A binder to this site on a cyanobacterial tetratricopeptide repeat protein had to cover nonpolar patches on its helices while accommodating the acidic side chains and the arginine that border them. Burying nonpolar surface generally favors association, but burying a charge without a partner carries a cost.

Target sequence: MTRQAFEKEAEAASLIAETLDAEPTRSVLHCSAASLAIESGEFQTAERLIAITLSGNPRPEIAEELKDLFIQINLNQYLKRQGIDLDINELRELVNQ

Starting antibody Fv: VH: EVQLQQSGPELVKPGASVKISCKASGYTFTKYTMNWVKQSPEKSLEWIGEMYPGVGVVTYNQNFKAKATLTVDQSSSTAYMQLKSLTSEDSAVYYCARERELGYHYDGFGLEVWGTGTTVTVSS VL: DIQMTQSPASLSASVGATVTITCRTSENVLKFLAWYQQRQGKSPQLLVYAASKLADGVPSRFSGSGSGTQYSLKINSLQSEDVARYYCQHQFDYPFTFGGGTQLEIK

Residues were numbered sequentially along each chain. Those of the binder are marked HC (heavy chain) or LC (light chain), and unmarked residues belong to the target. All structures and outcomes described here were computed predictions of the interface, and none was measured at the bench.

In the starting model, HC E50 and HC E99 formed salt bridges with R59, and CDR-H2 lay against P60, E61 and E64. CDR-H3 reached P24, V28 and L36, while the light chain covered I16, the loop around A22 and the beginning of the next helix. Each trial was compared with the parent, the best design up to that point.

The first trial was LC L30F + F92L + D93T. LC L30, in CDR-L1, had touched I16; in CDR-L3, LC F92 had rested on L20, A22 and T25, and LC D93 had hydrogen bonded to the E23 backbone. The combination was predicted to be harmful. No reliable binding geometry emerged, so the responsible substitution could not be identified.

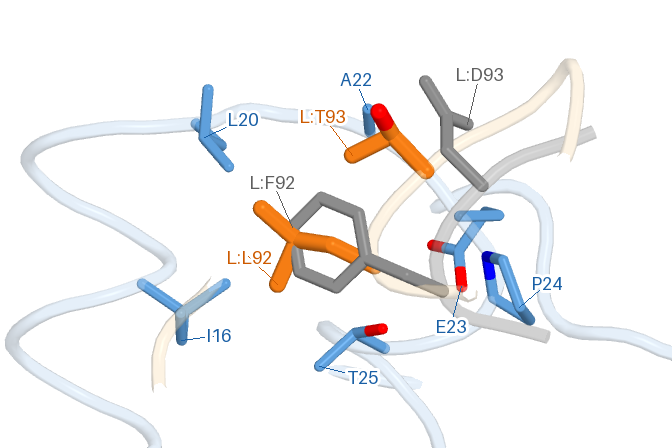
LC F92L and LC D93T near L20, A22, E23 and T25, with old side chains in gray, new ones in orange and target residues in blue. Throughout, dashed lines are the polar contacts of just the one model drawn; only those that persist from model to model count as bonds in the text.

Trial 2, HC T33D + F109W, altered a CDR-H1 threonine that grazed R59 and E61 and a CDR-H3 ring lying on P24, V28 and R59. The calculation disfavored it and could not place the binder with confidence. An added carboxylate near E61 or an oversized indole might have been responsible.

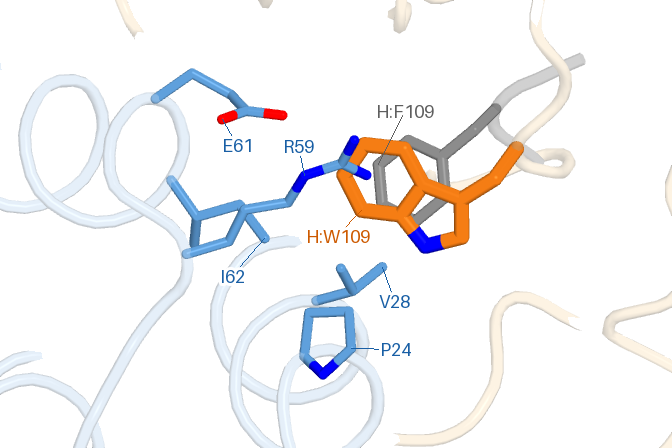
HC F109W with P24, V28 and R59.

Trial 3 combined HC Y52T + H105P with LC D93S. HC Y52, in CDR-H2, had lain against P60 and E61, HC H105 against M1 and L36, and LC D93 against A22 and the E23 backbone. Predicted affinity increased, and this design became the parent. HC T52 hydrogen bonded to E61, HC P105 retained L36, and LC S93 kept only A22, while HC Y104 gained contact with S32. A hydroxyl positioned for E61, a stiffer CDR-H3 and one less charge beside an acidic loop could each have contributed.

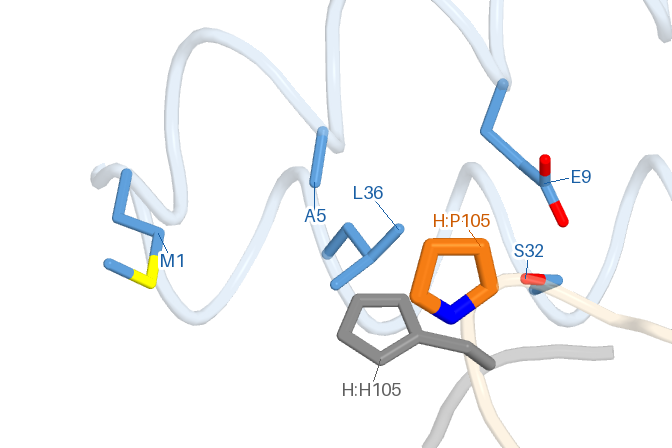
HC H105P with M1, S32 and L36.

In trial 4, HC E99W + P105I and LC F92M replaced a salt-bridge partner of R59, the proline on L36 and the ring now covering I16, A22 and T25. By the model, this variant was far less likely to bind. Its orientation was unresolved, although losing a countercharge for R59 was a plausible cost.

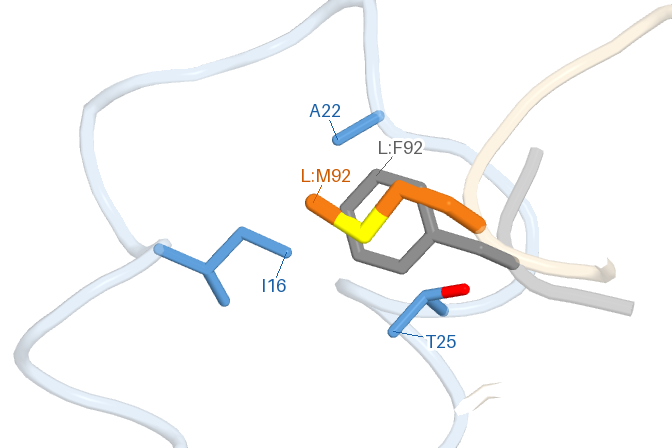
LC F92M with I16, A22 and T25.

Trial 5 introduced HC Y104T + F109Y and LC F92S. HC Y104 had spanned S32, S35 and E65, hydrogen bonding to the last; HC F109 had touched P24 and R59, and LC F92 the patch around A22. Predicted affinity decreased sharply. No dependable complex was obtained, perhaps because two large rings had given way to short polar groups.

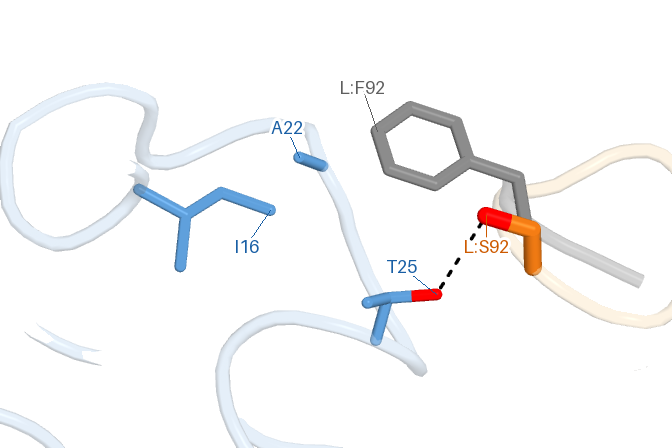
LC F92S with I16, A22 and T25.

Trial 6 paired HC Y106F with LC Q91G. The tyrosine had rested on V28 and L29, with backbone hydrogen bonds to E9 and S32, whereas the CDR-L3 glutamine only brushed T25. The pair was strongly disfavored by the calculation. Without a trustworthy structure, the loss of a hydroxyl could not be separated from a possible loosening of CDR-L3 by glycine.

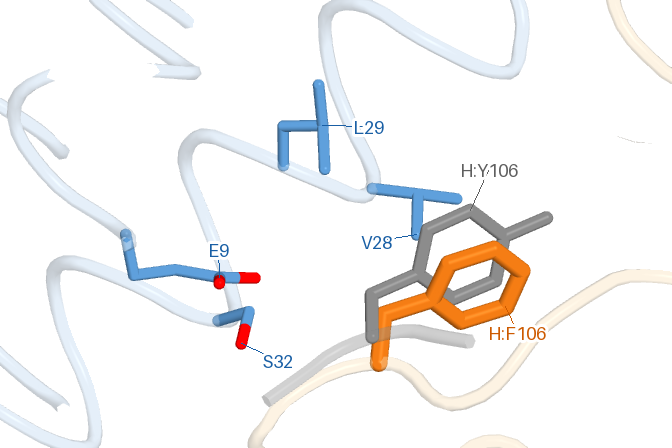
HC Y106F with E9, V28, L29 and S32.

Trial 7 was HC T52S + V57H + Y106F, at positions that had contacted E61, P60 and the V28/L29 patch, respectively. The set was predicted to be helpful and was carried forward. HC S52 still hydrogen bonded to E61, HC H57 lay on P60, and HC F106 preserved the tyrosine's contacts; LC Q91 gained a backbone hydrogen bond to T25. The tyrosine hydroxyl thus appeared dispensable, casting suspicion on LC Q91G in trial 6, but the gain could not be assigned to one substitution.

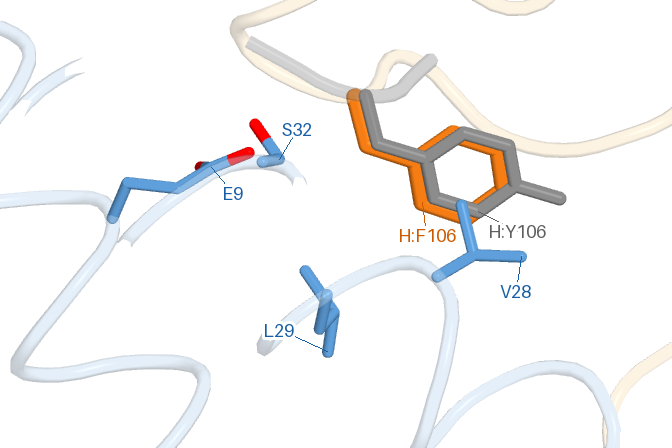
HC Y106F with E9, V28, L29 and S32.

Trial 8, HC L102I + F106M with LC Q91R, changed two CDR-H3 residues on V28 and the glutamine bonded to T25. It was predicted to be very harmful, and the model settled on no clear arrangement. Reshaped packing around V28 and a new charge in CDR-L3 were both possible causes.

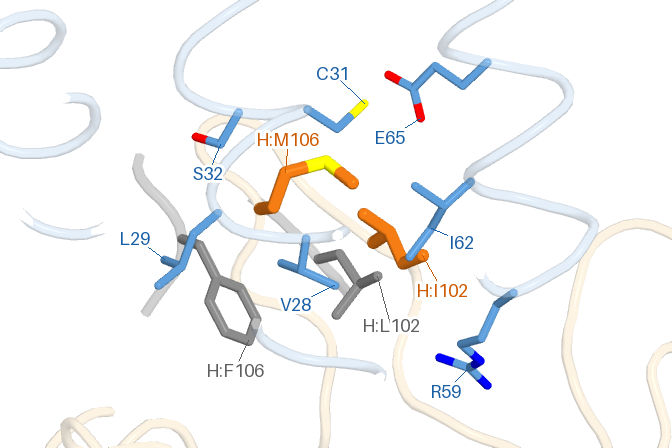
HC F106M and HC L102I with V28, L29 and S32.

In trial 9, HC L102F + F109I and LC Q91G again altered the V28 contacts, along with those to P24 and T25. Predicted affinity fell steeply. The complex was too uncertain to interpret, although both variants containing LC Q91G had now fared poorly.

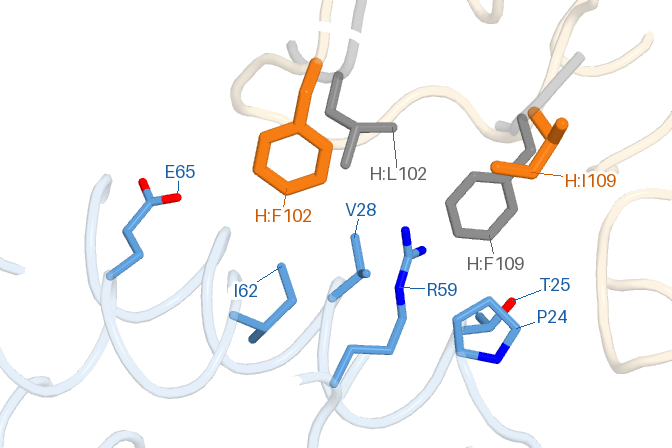
HC L102F and HC F109I with P24, T25 and V28.

Trial 10 comprised LC L30I + F92W + F96L. LC L30 had only skimmed I16, LC F92 had covered I16, A22 and T25, and LC F96 had lain on P24. The calculation strongly disfavored the result. LC W92 kept its predecessor's contacts and added L20, but neither LC I30 nor LC L96 held steadily to the target. The extra indole surface may not have compensated for the lost ring on P24.

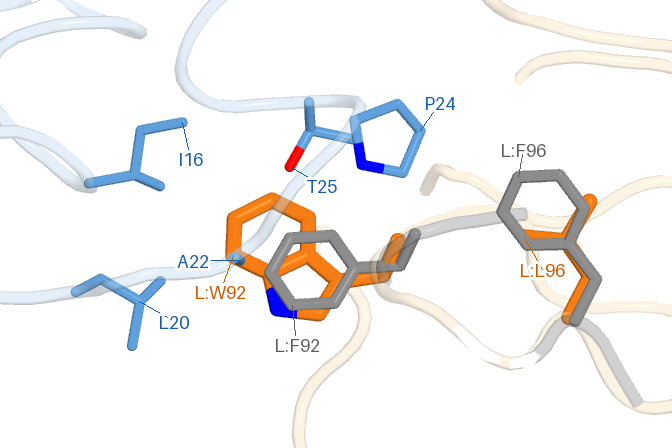
LC F92W and LC F96L with I16, L20, A22, P24 and T25.

Trial 11 made HC S52A + G103Y + F109Y, replacing the serine bonded to E61, a CDR-H3 glycine without stable target contact and the ring on P24 and V28. The model rated binding much less likely and offered no firm geometry. Alanine could not hydrogen bond through its side chain, and either tyrosine might have crowded the loop.

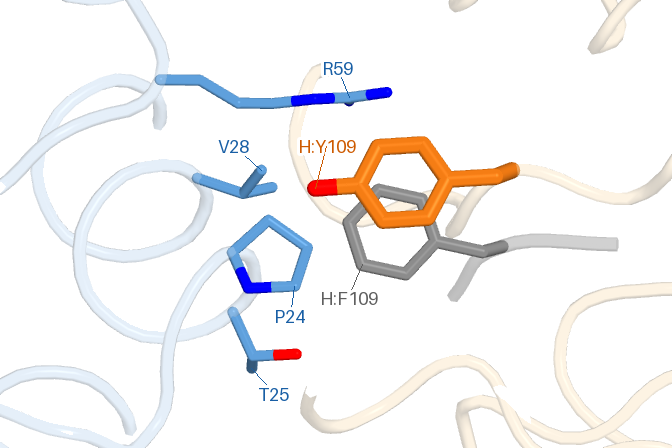
HC F109Y with P24, T25, V28 and R59.

Trial 12, HC T33N + P105N, exchanged a threonine that now hydrogen bonded to E61 and the proline on L36. A large decrease in affinity was predicted. The new contacts could not be established, but asparagine would have offered L36 a more polar partner and released the proline's backbone restraint.

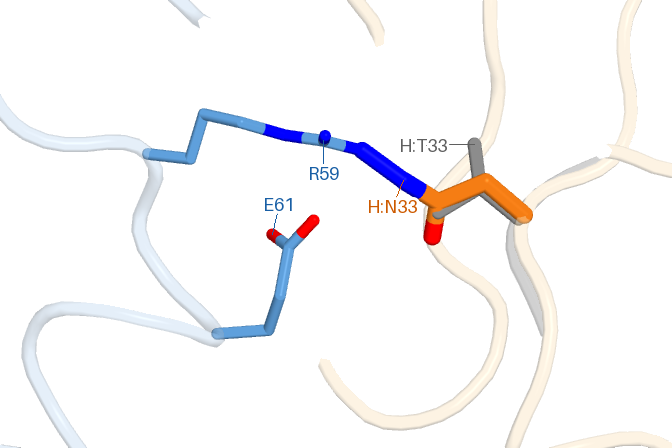
HC T33N with R59 and E61.

Trial 13 joined HC F109I, at the P24/V28 contact, to LC S93D, which restored the original aspartate beside A22. The predicted effect was markedly harmful. HC I109 scarcely reached P24 and had left V28, while LC D93 touched A22 without regaining its hydrogen bond. HC L102 also lost V28 and HC F106 its bond to E9, suggesting that CDR-H3 was less well seated; repulsion from D21 and E23 may have added to the cost.

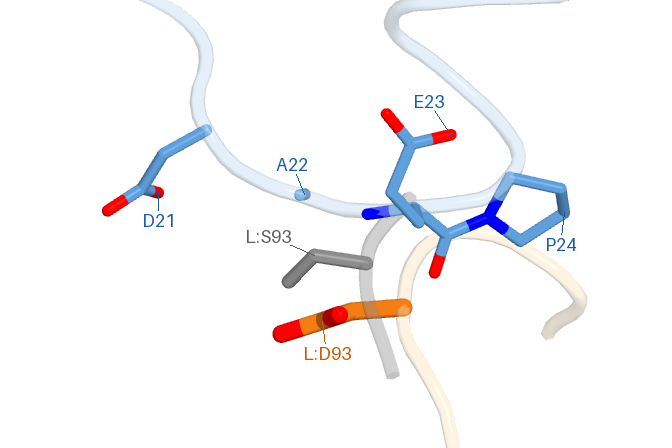
LC S93D with D21, A22, E23 and P24.

Trial 14 was HC S52Y + Y104H with LC Q91L. HC S52 had bonded to E61, HC Y104 had stretched across C31, S32, S35 and E65, and LC Q91 had bonded to T25. The variant was heavily disfavored by the calculation. HC Y52 touched P60 instead of E61, HC H104 had no persistent partner, and LC L91 only grazed T25. The contacts to L36 and E9 were also lost, consistent with CDR-H3 shifting away from the helices.

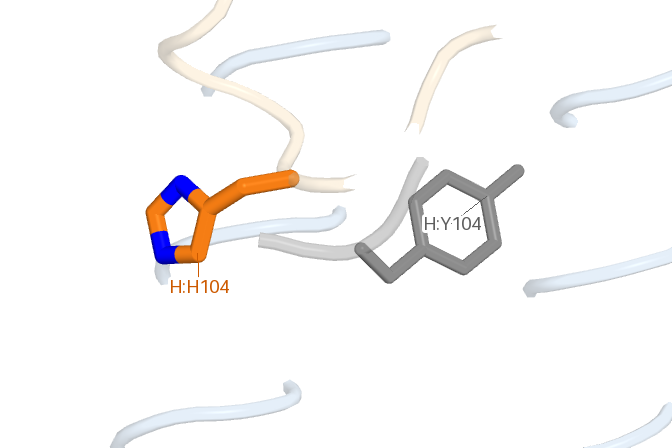
HC Y104H, with the old binder superimposed on the new pose and no target residue near enough to be drawn.

In trial 15, HC V55R and LC F92S + S93K replaced a CDR-H2 valine against E61, the ring on I16, A22 and T25, and the serine on A22. Predicted affinity decreased greatly. HC R55 formed a salt bridge with E64 and LC K93 another with D21, while LC S92 kept only the backbone bond to T25. These ion pairs, probably exposed to water, apparently could not replace the lost nonpolar packing.

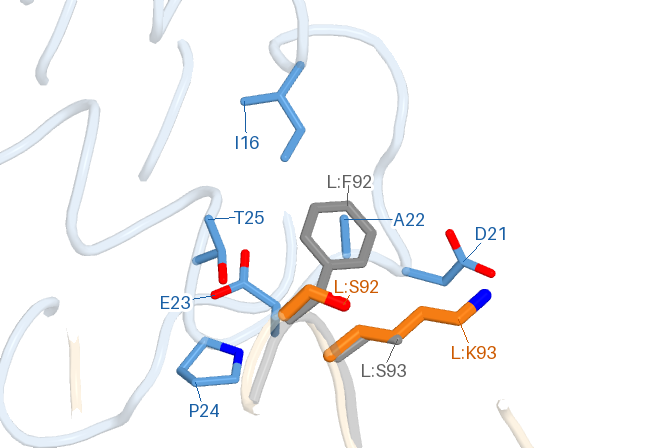
LC F92S and LC S93K with I16, D21, A22 and T25.

Trial 16, HC L102F + E112D, changed the leucine on V28 and a CDR-H3 glutamate with no consistent target contact. It was favored by the calculation and became the parent. HC F102 remained on V28, HC D112 stayed clear of the target, and LC Q91 lost its bond to T25. The contacts did not explain the gain, though a broader ring may have covered V28 better. The result suggested that the accompanying substitutions had caused the decline in trial 9.

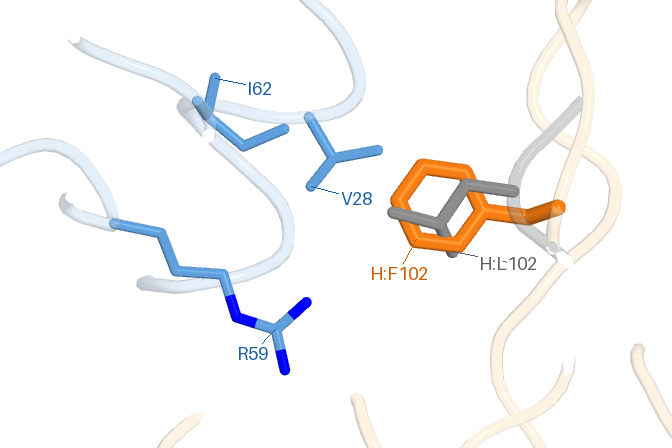
HC L102F with V28, R59 and I62.

Trial 17 combined HC T33V + Y104R with LC F92P, replacing a hydrogen-bond partner of E61, the tyrosine spanning C31 to E65, and the ring over I16, A22 and T25. By the model, binding became much less likely. HC V33 lost the bond to E61; HC R104 formed a salt bridge with E65 and a hydrogen bond to S35 but left C31; LC P92 retained only backbone bonding to T25. Once more, a new ion pair seemed a poor exchange for aromatic surface.

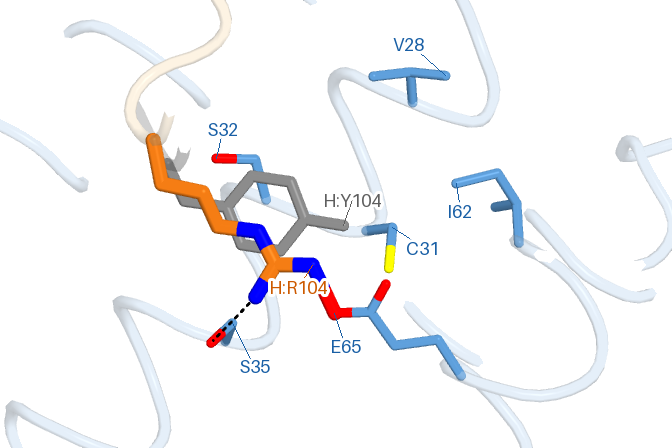
HC Y104R with C31, S32, S35 and E65.

Trial 18, HC F106M with LC F96G, removed the rings lying on V28 and L29 and on P24, respectively. It was predicted to be harmful. HC M106 reproduced the phenylalanine's contacts, whereas LC G96 made no lasting contact. Uncovering P24 was the more evident cost, in agreement with trial 10, although neither substitution was tested alone.

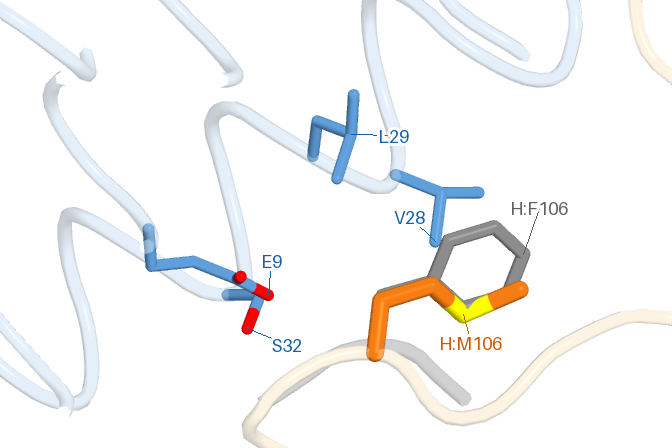
HC F106M with E9, V28, L29 and S32.

The best design overall came from trial 16. It carried HC Y52S + V57H + L102F + H105P + Y106F + E112D and LC D93S, had a confidently modelled interface, and was predicted to be far more likely to bind than the starting Fv.

Final sequence: VH: EVQLQQSGPELVKPGASVKISCKASGYTFTKYTMNWVKQSPEKSLEWIGEMSPGVGHVTYNQNFKAKATLTVDQSSSTAYMQLKSLTSEDSAVYYCAREREFGYPFDGFGLDVWGTGTTVTVSS VL: DIQMTQSPASLSASVGATVTITCRTSENVLKFLAWYQQRQGKSPQLLVYAASKLADGVPSRFSGSGSGTQYSLKINSLQSEDVARYYCQHQFSYPFTFGGGTQLEIK

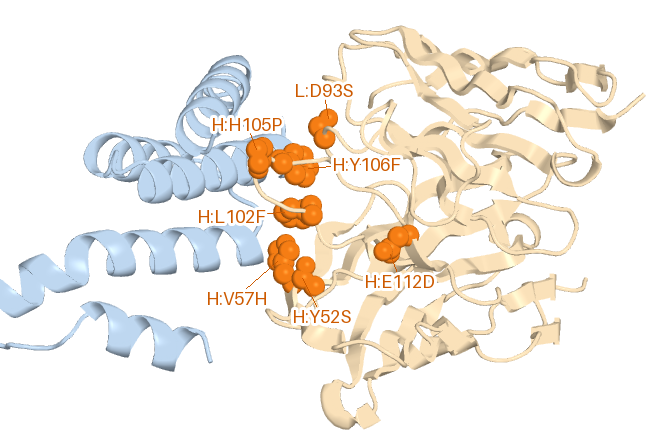
The final complex, with the target in pale blue, the binder in pale orange and side chains that differ from the start as orange spheres.

Because substitutions were always made in groups, preferences at single positions remained inferences. The predictions favored an aromatic core: HC F102, HC F106 and HC F109 around V28, HC F109 and LC F96 on P24, LC F92 over I16, A22 and T25, and HC Y104 across the helix at S32 with its hydroxyl available to E65. At the polar rim they favored small hydroxyl residues at HC 33 and HC 52 for E61, proline at HC 105 against L36, and neutral serine at LC 93. The best design also retained HC E50 and HC E99 around R59, and LC Y94, which bonded to both R59 and the E23 backbone.

The calculations argued against trading these rings for smaller side chains, even where new salt bridges formed, and against removing the partners of E61 or R59. Added bulk was no general remedy either, since every variant that replaced HC F109 or LC F92 was disfavored, including those with tryptophan, as was every variant that replaced LC Q91. What the predictions favored was closely fitted aromatic packing on the helices, bordered by compact hydrogen-bonding groups and a well-paired R59.